# Notebook: a helical minibinder against a TonB C-terminal domain-containing protein

The target is the TonB C-terminal domain-containing protein from unclassified Erythrobacter.

Target sequence: MNRLLALSAATAALTLTPAALAKTDGDETGAQVAATATGEATPVRLKEWTGDWELMKTSRRMRVWRSHLAYKLTVDAAGEVTGCEITEQFRMRRVSDRLCDVLSAHHMFEPAHDASGTPVEGSYVSRISYMDVRDRLEAD

Starting binder: NDLWDLLSPAQQRRYRRQLAQAIGAGDRRQIARTMIEALDDALSELDRMLDDPNISPAERREAERLYREANRQMRGLWGQYRGR

The two are predicted to dock like this:
């Protein structure tokens, strides 16, 4: 029952297995080069999530008491977030807008690439467990 | 209570079993976690009801009341989730 490792794997870009860390840390520019290798399109890939504290703080200020946050980010060819949608409702647009501000500011991406290795716009669909965020913050 | 009645019988049996196990183990964190998960399922059912265009005005008012109550209970449970 090593839920910390499973939770870490669920947020793998953030919590880091040793092998994945070694490759990810050294390869932000190298991953770009490797992604331009021919033959197969690659999806948007999360490089880092840094938003645990700000997400919890913002969610509590906005009185969000759910167990998770489901969302979709649009990521352009440069790897920048250009769109955000909360895909399970929080009932108020203002709440969704504030959560999207946090999500957009705290994800770092490698863009998608087409089969020729050209960077293209893509999407990142994901889900954050507020319990996992709380557990990570408590462990610090 | 009215919020638990939103859960299916299978959900109620599962959460009661999980809760009994957590109580038997004295695991206050798991008790709170189980309750948070159950209330989140109830909130999801309320979201579905409130998004139904055929909901009656009386049903909408009751669902909105339950939604506010569920949020109050969730806030309390989240406070307990970190306290051991």
């Amino acid at each position: 029952m090593n839920r910390l490792l499973a939770l870490s794997a669920a947020t793998a870009a953030l919590t880091l297995t040793p092998a994945a860390l070694a490759k990810t840390d050294g390869d932000e520019t190298g991953a770009q080069v490797a992604a331009t290798a021919t033959g197969e399109a690659t999806p948007v890939r999360l490089k880092e999530w840094t938003g645990d504290w700000e997400l919890m703080k913002t969610s509590r200020r906005m009185r969000v008491w759910r167990s998770h946050l489901a969302y979709k980010l649009t990521v352009d060819a440069a790897g920048e977030v250009t769109g955000c949608e909360i895909t399970e409702q929080f009932r108020m647009r203002r709440v969704s807008d504030r959560l999207c501000d946090v999500l957009s500011a705290h994800h770092m991406f490698e863009p998608a690439h087409d089969a020729s290795g050209t960077p293209v716009e893509g999407s990142y669909v994901s889900r954050i467990s507020y319990m996992d965020v709380r557990d990570r913050l408590e462990a610090d | 209570n009215d919020l638990w009645d939103l859960l299916s019988p299978a959900q109620q049996r599962r959460y009661r079993r999980q809760l009994a196990q957590a109580i038997g183990a004295g695991d206050r964190r798991q008790i709170a976690r189980t309750m948070i998960e159950a209330l989140d399922d109830a909130l999801s059912e309320l979201d579905r009801m409130l998004d139904d265009p055929n909901i009656s005005p009386a049903e909408r008012r009751e669902a909105e009341r339950l939604y506010r109550e569920a949020n109050r209970q969730m806030r309390g449970l989240w406070g307990q989730y970190r306290g051991r």

Everything below, structures and outcomes alike, is computed; nothing has been measured at the bench.

## Arg66, Glu88 and the Arg134 end

The first candidate is S44L + R82N. In the event of S44L + R82N, affinity for the target will probably increase, so both mutations enter the baseline. Binder Ser44, on helix 3, hydrogen-bonds to target Arg66; Leu44 instead lies against target Glu88. On helix 4, binder Arg82 sits against target Arg134, like charge beside like charge. Asn82 still contacts Arg134 and hydrogen-bonds to it through both backbone and side chain. Relief of that repulsion may contribute, but the pose also shifts and the two mutations are not separated.

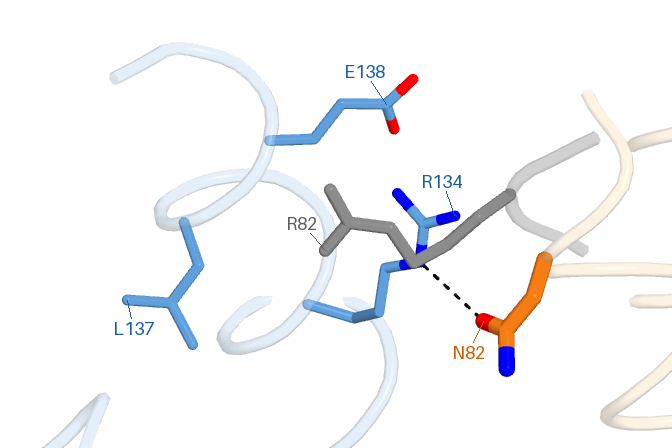
R82N, with the old side chain gray, the new one orange and target residues Arg134, Leu137 and Glu138 blue. Only one of the repeated predictions is pictured each time, with dashes for its possible hydrogen bonds; the text counts only contacts that most of the models share.

A change is made to the binder: R33L + I36T + L44F, all on helix 3. The predicted outcome for binding is a steep decline, and the baseline stays. There, Arg33 rests on target Met131 and forms salt bridges with Asp132 and Asp135, Ile36 covers Ser67 and Met131, and Leu44 meets Glu88. With the three replacements, the model no longer settles on a docked arrangement, so there are no new contacts to read. Losing the positive charge of Arg33 opposite two acids is a likely contributor, though the trio cannot be split.

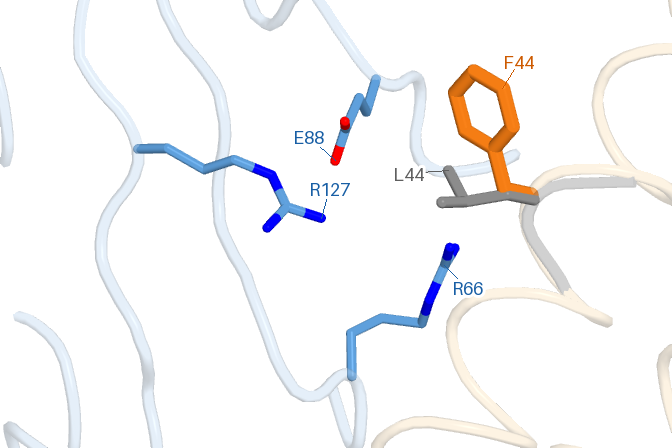
L44F, the variant laid onto the earlier design's pose, near target Arg66, Glu88 and Arg127.

## Trp65 and the Arg91 loop

Next comes D51N + W78Y. Basically, D51N + W78Y pushes predicted binding downward, and the baseline is kept. On helix 3, Asp51 holds a salt bridge with target Arg91; Asn51 only grazes Gln89. On helix 4, Trp78 spreads over target Arg60, Trp65, Tyr130, Met131 and Arg134 and hydrogen-bonds to the backbone of Trp65. Tyr78 keeps Trp65 and Met131 and bonds to the backbone of Arg66 instead. Binder Glu64 picks up a salt bridge with Arg91, while Glu37 leaves Met131. The smaller ring's reduced coverage may matter, but so may the lost Asp51 charge pair.

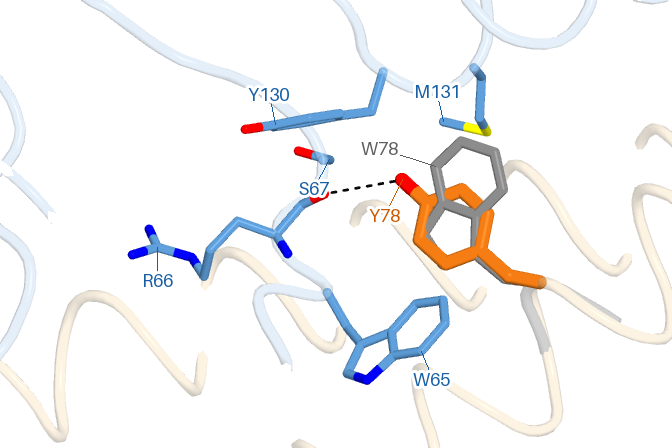
W78Y, the old binder laid onto the new pose, with target Trp65, Arg66, Ser67, Tyr130 and Met131.

The following candidate is a single mutation, L50H. The way I see it, L50H is a heavy predicted loss for binding, and it is dropped. Leu50, on helix 3, lies against target Arg91, and His50 does too, so the direct contact hardly explains the size of the fall. Elsewhere the pose moves: binder Asp40 gives up its packing on Arg66 and ends up near Glu88, acid beside acid. That repulsion is a plausible part of the cost.

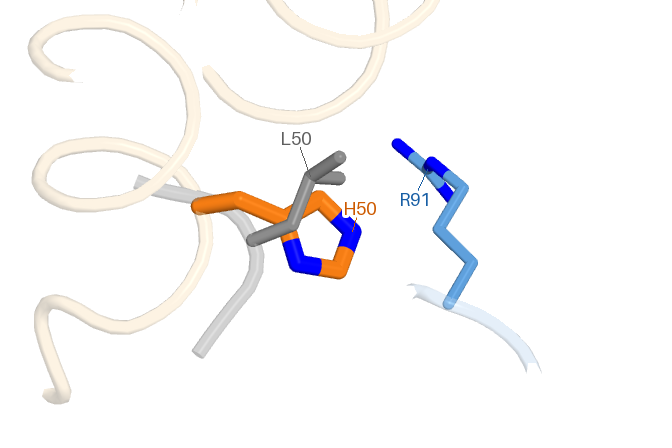
L50H beside target Arg91.

## Ser67, Trp65 and the middle of both helices

D40S + N71Q + W78Y is tried on the same baseline. In the event of D40S + N71Q + W78Y, affinity for the target will probably increase, and all three mutations are carried forward. On helix 3, Ser40 keeps Asp40's packing on target Arg66 and Ser67 and its hydrogen bonds to Ser67, side chain and backbone, giving up only the salt bridge with Arg66. On helix 4, Gln71 lies firmly on Trp65, where Asn71 made only slight contact; its extra length probably helps it reach. Tyr78 retains Trp65, Met131 and Arg134, loses Arg60 and Tyr130, and hydrogen-bonds to the backbone of Arg66. Around them, Leu43 moves from Arg66 to Trp65, Leu44 gains Arg66, Arg29 loses its salt bridge with Glu138, and Tyr67 leaves Arg91. W78Y has now appeared in both a losing and a gaining set, so its effect depends on its surroundings.

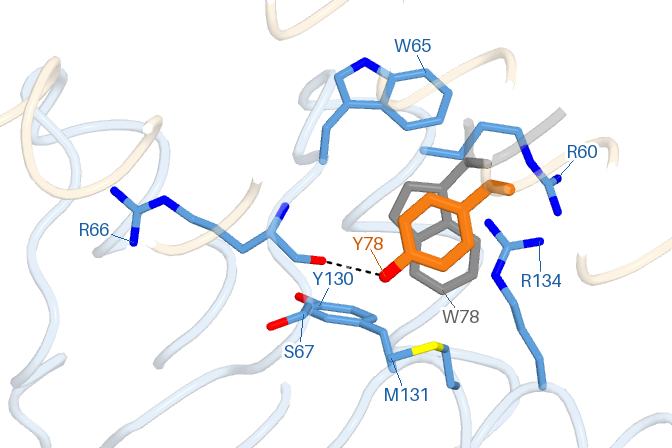
W78Y, with target Arg60, Trp65, Arg66, Ser67, Tyr130, Met131 and Arg134.

A change is made to the binder: D51N, this time alone. The predicted outcome for binding is an improvement, and Asn51 joins the baseline. In the shifted pose, Asp51 makes only a slight contact with target Arg91 and has no salt bridge left to lose. Asn51 packs against Arg91 properly. The neutral side chain probably costs little here for that reason, unlike in the earlier pose, where the acid was paired.

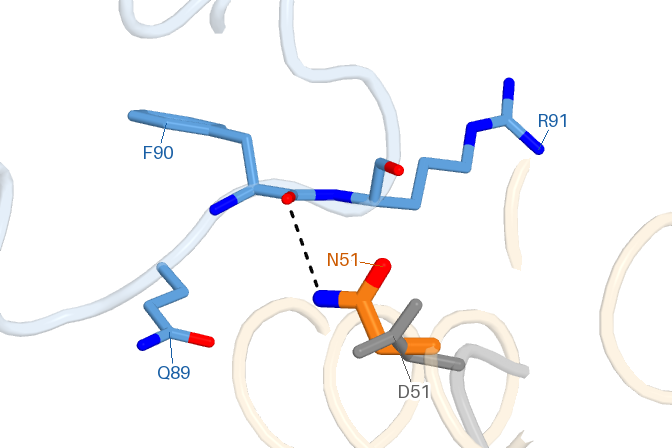
D51N at the loop formed by target Gln89, Phe90 and Arg91.

## The Met131 side and the helix ends

A32L + E37T + N82R follows. Basically, A32L + E37T + N82R pushes predicted binding upward, and the set becomes part of the baseline. On helix 3, position 32 has no steady target contact as either Ala or Leu. Glu37 packs against target His68 and Met131, whereas Thr37 makes only light contact with Ser67, His68 and Met131. On helix 4, Asn82 brushes Arg134 and Arg82 brushes Glu138 instead. Binder Arg33 gains a salt bridge with Asp135 as the pose shifts. That extra charge pair may help, but the direct contacts at the mutated positions do not account for the gain.

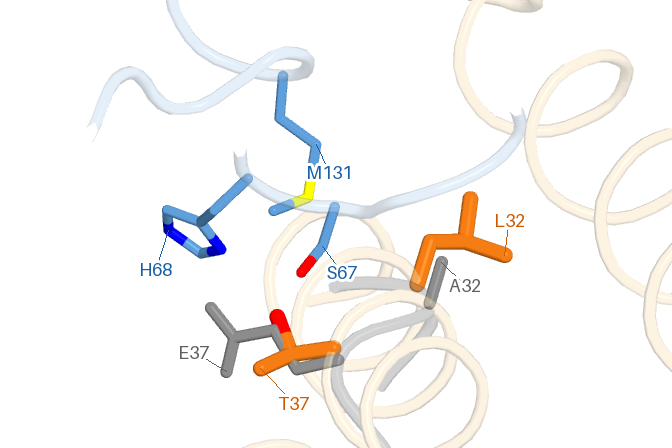
E37T and A32L, with target Ser67, His68 and Met131.

The next candidate is S40H + Y81L. The way I see it, S40H + Y81L is a severe predicted loss for binding, and the baseline is unchanged. Ser40 packs on target Arg66 and Ser67 and hydrogen-bonds to Ser67, backbone included. Tyr81, on helix 4, covers Met131 and Asp135 and hydrogen-bonds to Asp135. With both replaced, no dependable docked structure emerges. His is much bulkier than Ser, so crowding at position 40 is one possible cause, but the loss cannot be assigned to either mutation.

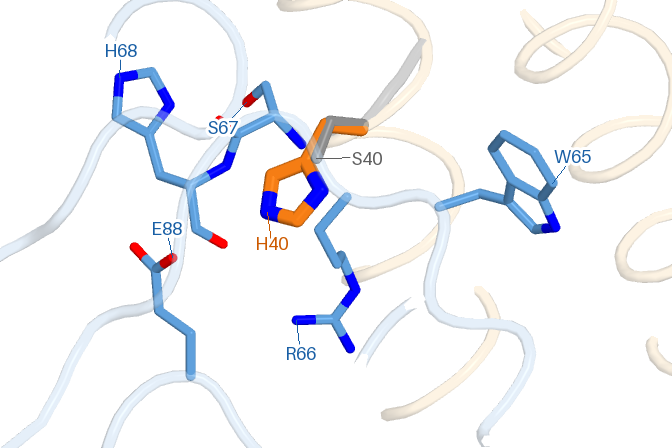
S40H, the variant laid onto the earlier design's pose, near target Trp65, Arg66, Ser67, His68 and Glu88.

M74K is tested by itself. In the event of M74K, affinity for the target will probably decrease sharply, and Met74 is retained. Met74, on helix 4, lies against target Trp65. With Lys74 the predicted docking falls apart, leaving no reliable contacts to compare. Lys swaps a nonpolar side chain for a positive charge beside a Trp flanked by Arg66, which is the likely problem.

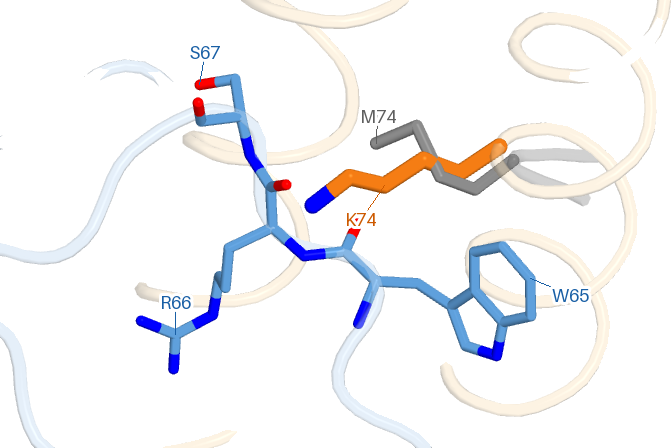
M74K, the variant laid onto the earlier design's pose, with target Trp65, Arg66 and Ser67.

## Ile36, Ser40 and their neighbors

A change is made to the binder: I36L, on its own. The predicted outcome for binding is no change, and the baseline keeps Ile. Ile36 covers target Ser67 and Met131; Leu36 holds Met131 but not Ser67. Nearby, Met74 gains Arg66, Leu44 loses it, and Tyr78 comes off Met131. Ile and Leu are equally nonpolar and the same size, which probably explains why the exchange is tolerated.

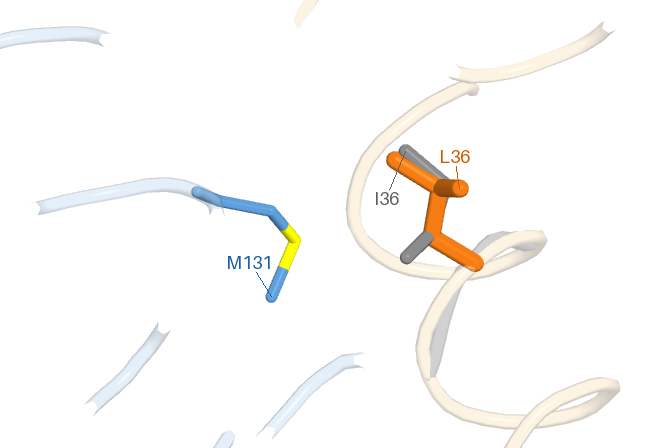
I36L, the old binder laid onto the new pose, at target Met131.

Then comes A38V + S40D + R82I. Basically, A38V + S40D + R82I pushes predicted binding far downward, and none of it is kept. Position 38 on helix 3 has no steady target contact before or after. Asp40 keeps every contact of Ser40 and adds a salt bridge with target Arg66, yet it also sits close to the like-charged Glu88. Ile82 packs on Arg134, where Arg82 only brushed Glu138. Farther along helix 3, Asp47 loses Phe90 and its hydrogen bond to the Arg91 backbone, and Asn51 leaves Arg91. Repulsion from Glu88 may offset the new salt bridge, but the set does not show which mutation is responsible.

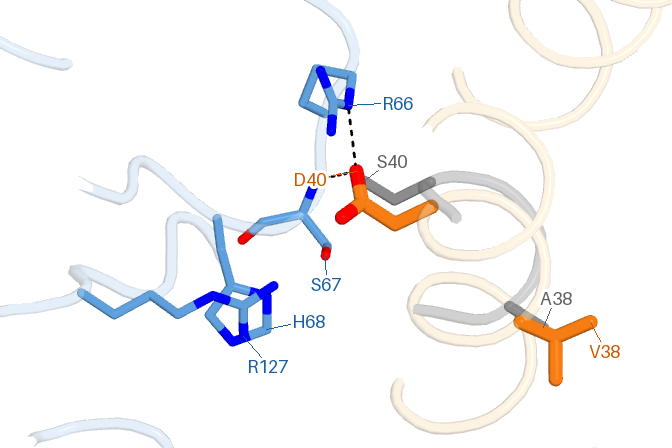
S40D and A38V, with target Arg66, Ser67, His68 and Arg127.

## Helix 4 over Trp65

The candidate E64D + M74V + Y78R lies entirely on helix 4. The way I see it, E64D + M74V + Y78R is a major predicted loss for binding, and the baseline stands. Glu64 touches target Arg91 only lightly, Met74 packs on Trp65, and Tyr78 covers Trp65, Met131 and Arg134 while hydrogen-bonding to the backbone of Arg66. The changed binder has no trustworthy docked pose. Arg78 would bring positive charge close to Arg66 and Arg134, a probable handicap, though Val74 is also shorter than Met.

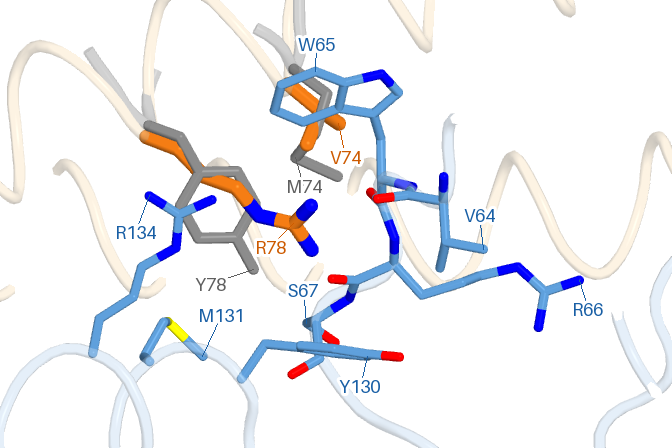
Y78R and M74V, the variant laid onto the earlier design's pose, with target Val64, Trp65, Arg66, Ser67, Tyr130, Met131 and Arg134.

I36V + N51G + M74G is next. In the event of I36V + N51G + M74G, affinity for the target will probably drop a long way, and the baseline remains. Val36 trades target Ser67 for Trp65 and keeps Met131. Gly51 has no steady contact where Asn51 packed on Arg91, and Gly74 scarcely meets Trp65. Asp47 also loses Phe90 and the Arg91 backbone, and Gln71 its hydrogen bond to the Arg63 backbone. New packing by binder Leu39 on Trp65 and binder Trp4 on target Leu4 does not compensate. Gly has no side chain to fill either gap, a likely reason for much of the loss.

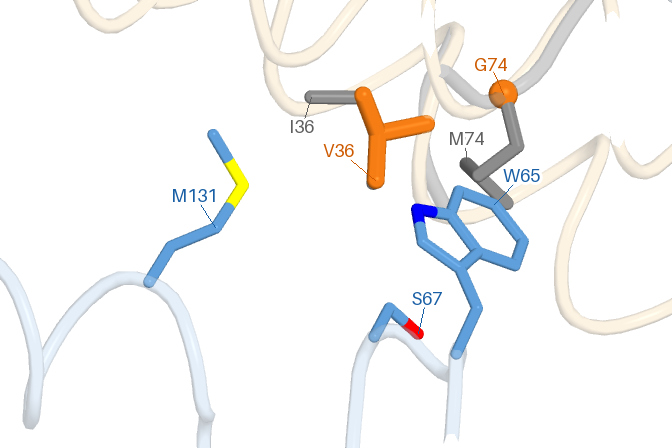
I36V and M74G, the old binder laid onto the new pose, with target Trp65, Ser67 and Met131.

## Arg33 opposite Asp132 and Asp135

A change is made to the binder: R33Q + R75F. The predicted outcome for binding is a decline, and both arginines stay. Gln33 still rests on target Met131 but loses the salt bridges with Asp132 and Asp135. On helix 4, Phe75 packs on Trp65 just as Arg75 does. The missing charge at position 33 is the clearest difference, although the mutations are not isolated.

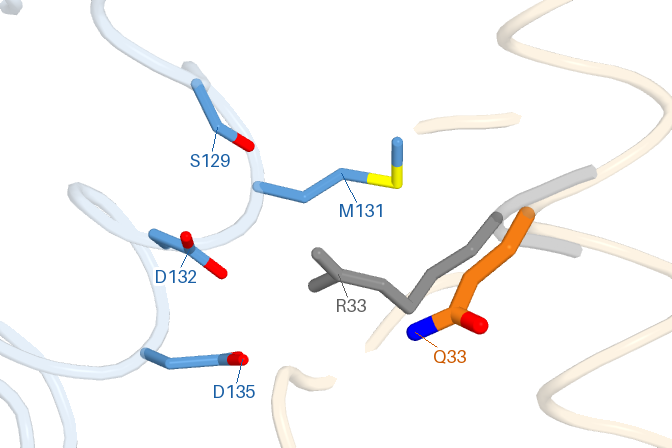
R33Q, with target Ser129, Met131, Asp132 and Asp135.

Another replacement at that position arrives in R33M + Y67F + Q71E. Basically, R33M + Y67F + Q71E pushes predicted binding downward, and the baseline holds. Met33 keeps target Met131 and again loses both acidic partners. On helix 4, Phe67 stays on Arg91, and Glu71 stays on Trp65 while exchanging a hydrogen bond to the Arg63 backbone for a salt bridge with Arg63. Asp47 gains a salt bridge with Arg91, and Tyr78 leaves Met131. Losing the Arg33 charge again fits the result, without proving the cause.

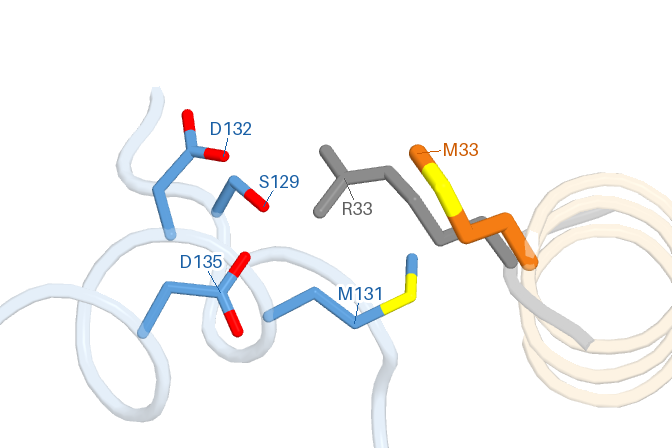
R33M, with target Ser129, Met131, Asp132 and Asp135.

## Arg91 again, and the Tyr pair on helix 4

D47E is a single mutation on helix 3. The way I see it, D47E is a non-event for predicted binding, and Asp47 stays in the baseline. Both acids form a salt bridge with target Arg66, pack on Phe90 and Arg91, and hydrogen-bond to the Arg91 backbone. The charge is the same and the side chain only slightly longer, which probably explains the tie.

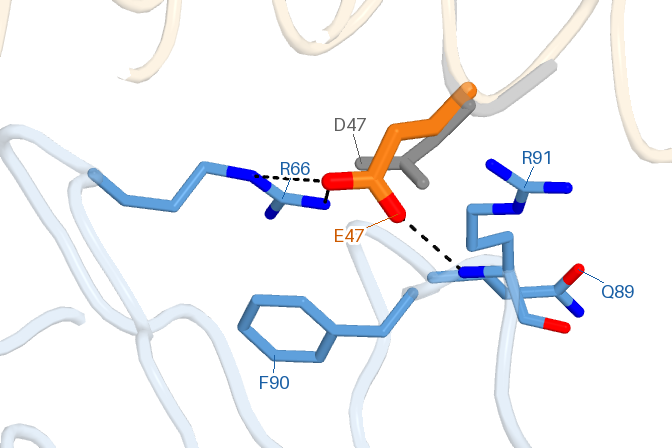
D47E, with target Arg66, Gln89, Phe90 and Arg91.

L50T + E64D + Y81F comes next. In the event of L50T + E64D + Y81F, affinity for the target will probably stay put, and the baseline does too. Thr50 still packs on target Arg91 and adds a hydrogen bond; Asp64 gains a salt bridge with it. Phe81 keeps Met131 and Asp135 but not the hydrogen bond to Asp135. Asp47 swaps its bond to the Arg91 backbone for a salt bridge with Arg91, and Asn51 leaves that residue. New polar contacts may balance those lost.

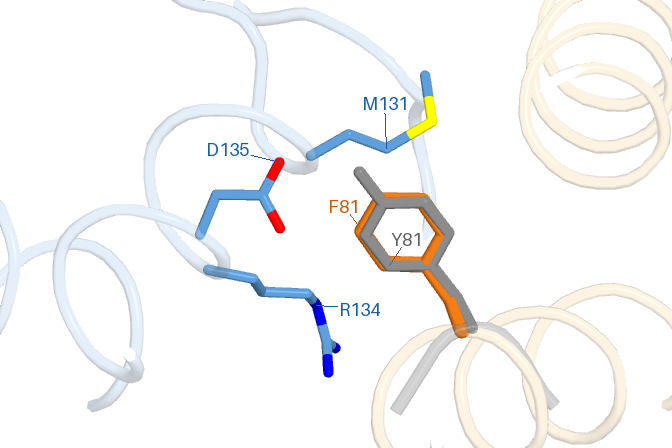
Y81F, with target Met131, Arg134 and Asp135.

A change is made to the binder: L44N + Q71N + Y78W. The predicted outcome for binding is a decline, and the baseline is retained. Asn44 hydrogen-bonds to target Arg66 but gives up the packing on Arg66 and Glu88. Asn71 barely reaches Trp65 and loses the Arg63 backbone. Trp78 adds Tyr130 to Trp65, Met131 and Arg134, yet drops the hydrogen bond to the Arg66 backbone. Leu43 gains Arg66, and Tyr81 and Arg82 gain Arg134. The shorter Asn71 probably contributes, but the three effects remain mixed.

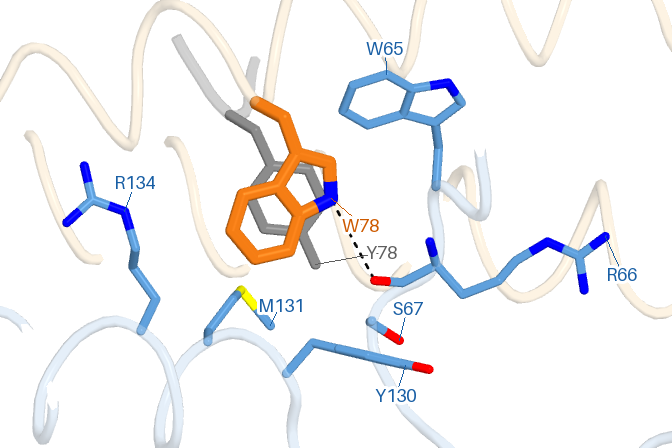
Y78W, with target Trp65, Arg66, Ser67, Tyr130, Met131 and Arg134.

## The final design

The best design is the baseline set by A32L + E37T + N82R. Relative to the start, it carries A32L, E37T, D40S, S44L, D51N, N71Q and W78Y, with Arg82 restored. Its predicted binding is far better than the starting design's, and its modelled interface is confident.

Final binder: NDLWDLLSPAQQRRYRRQLAQAIGAGDRRQILRTMITALSDALLELDRMLNDPNISPAERREAERLYREAQRQMRGLYGQYRGR

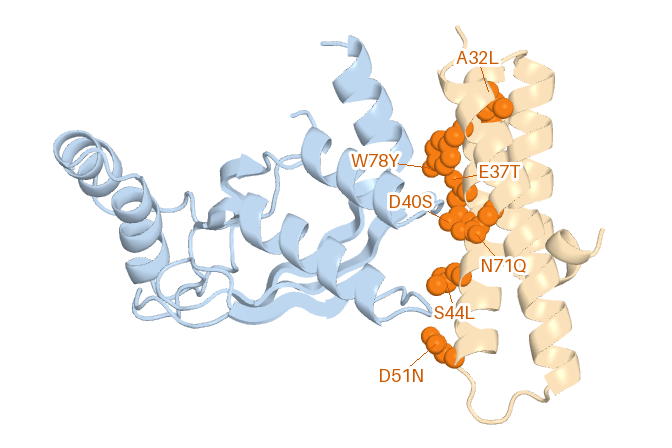
The whole final complex, target pale blue and binder pale orange, with the side chains that differ from the start as orange spheres.

## What this target wants from a binder

The predictions favor a nonpolar side chain of good length at position 74, over target Trp65: Lys alone is very costly, and Val and Gly appear only in heavily losing sets. Beside it, Gln71 looks preferable to Asn or Glu, and position 78 suits an aromatic residue. Tyr or Trp there depends on context; Arg appears only in a failing trio.

Toward Met131, Asp132 and Asp135, they favor a positively charged Arg33. Leu, Gln and Met all accompany losses, though never alone. Position 36 accepts Ile or Leu. Tyr81 can apparently become Phe, while Leu is doubtful.

Near Arg66 and Ser67, a small, polar Ser40 and a nonpolar Leu44 belong to the best design. His or Asp at 40, and Phe or Asn at 44, occur only in losing combinations.

Around Arg91, position 47 wants an acid of either length. Position 50 should avoid His; Leu works, and Thr passes within a neutral set. Asn51 beats Asp once the acid has lost its salt bridge, but not dependably before then. Position 82 stays unresolved, since both Asn and Arg arrive in improving sets.

Above all, the predictions advise against placing positive charge beside the target's arginines or acids near Glu88, and against stripping away side chains that cover Trp65.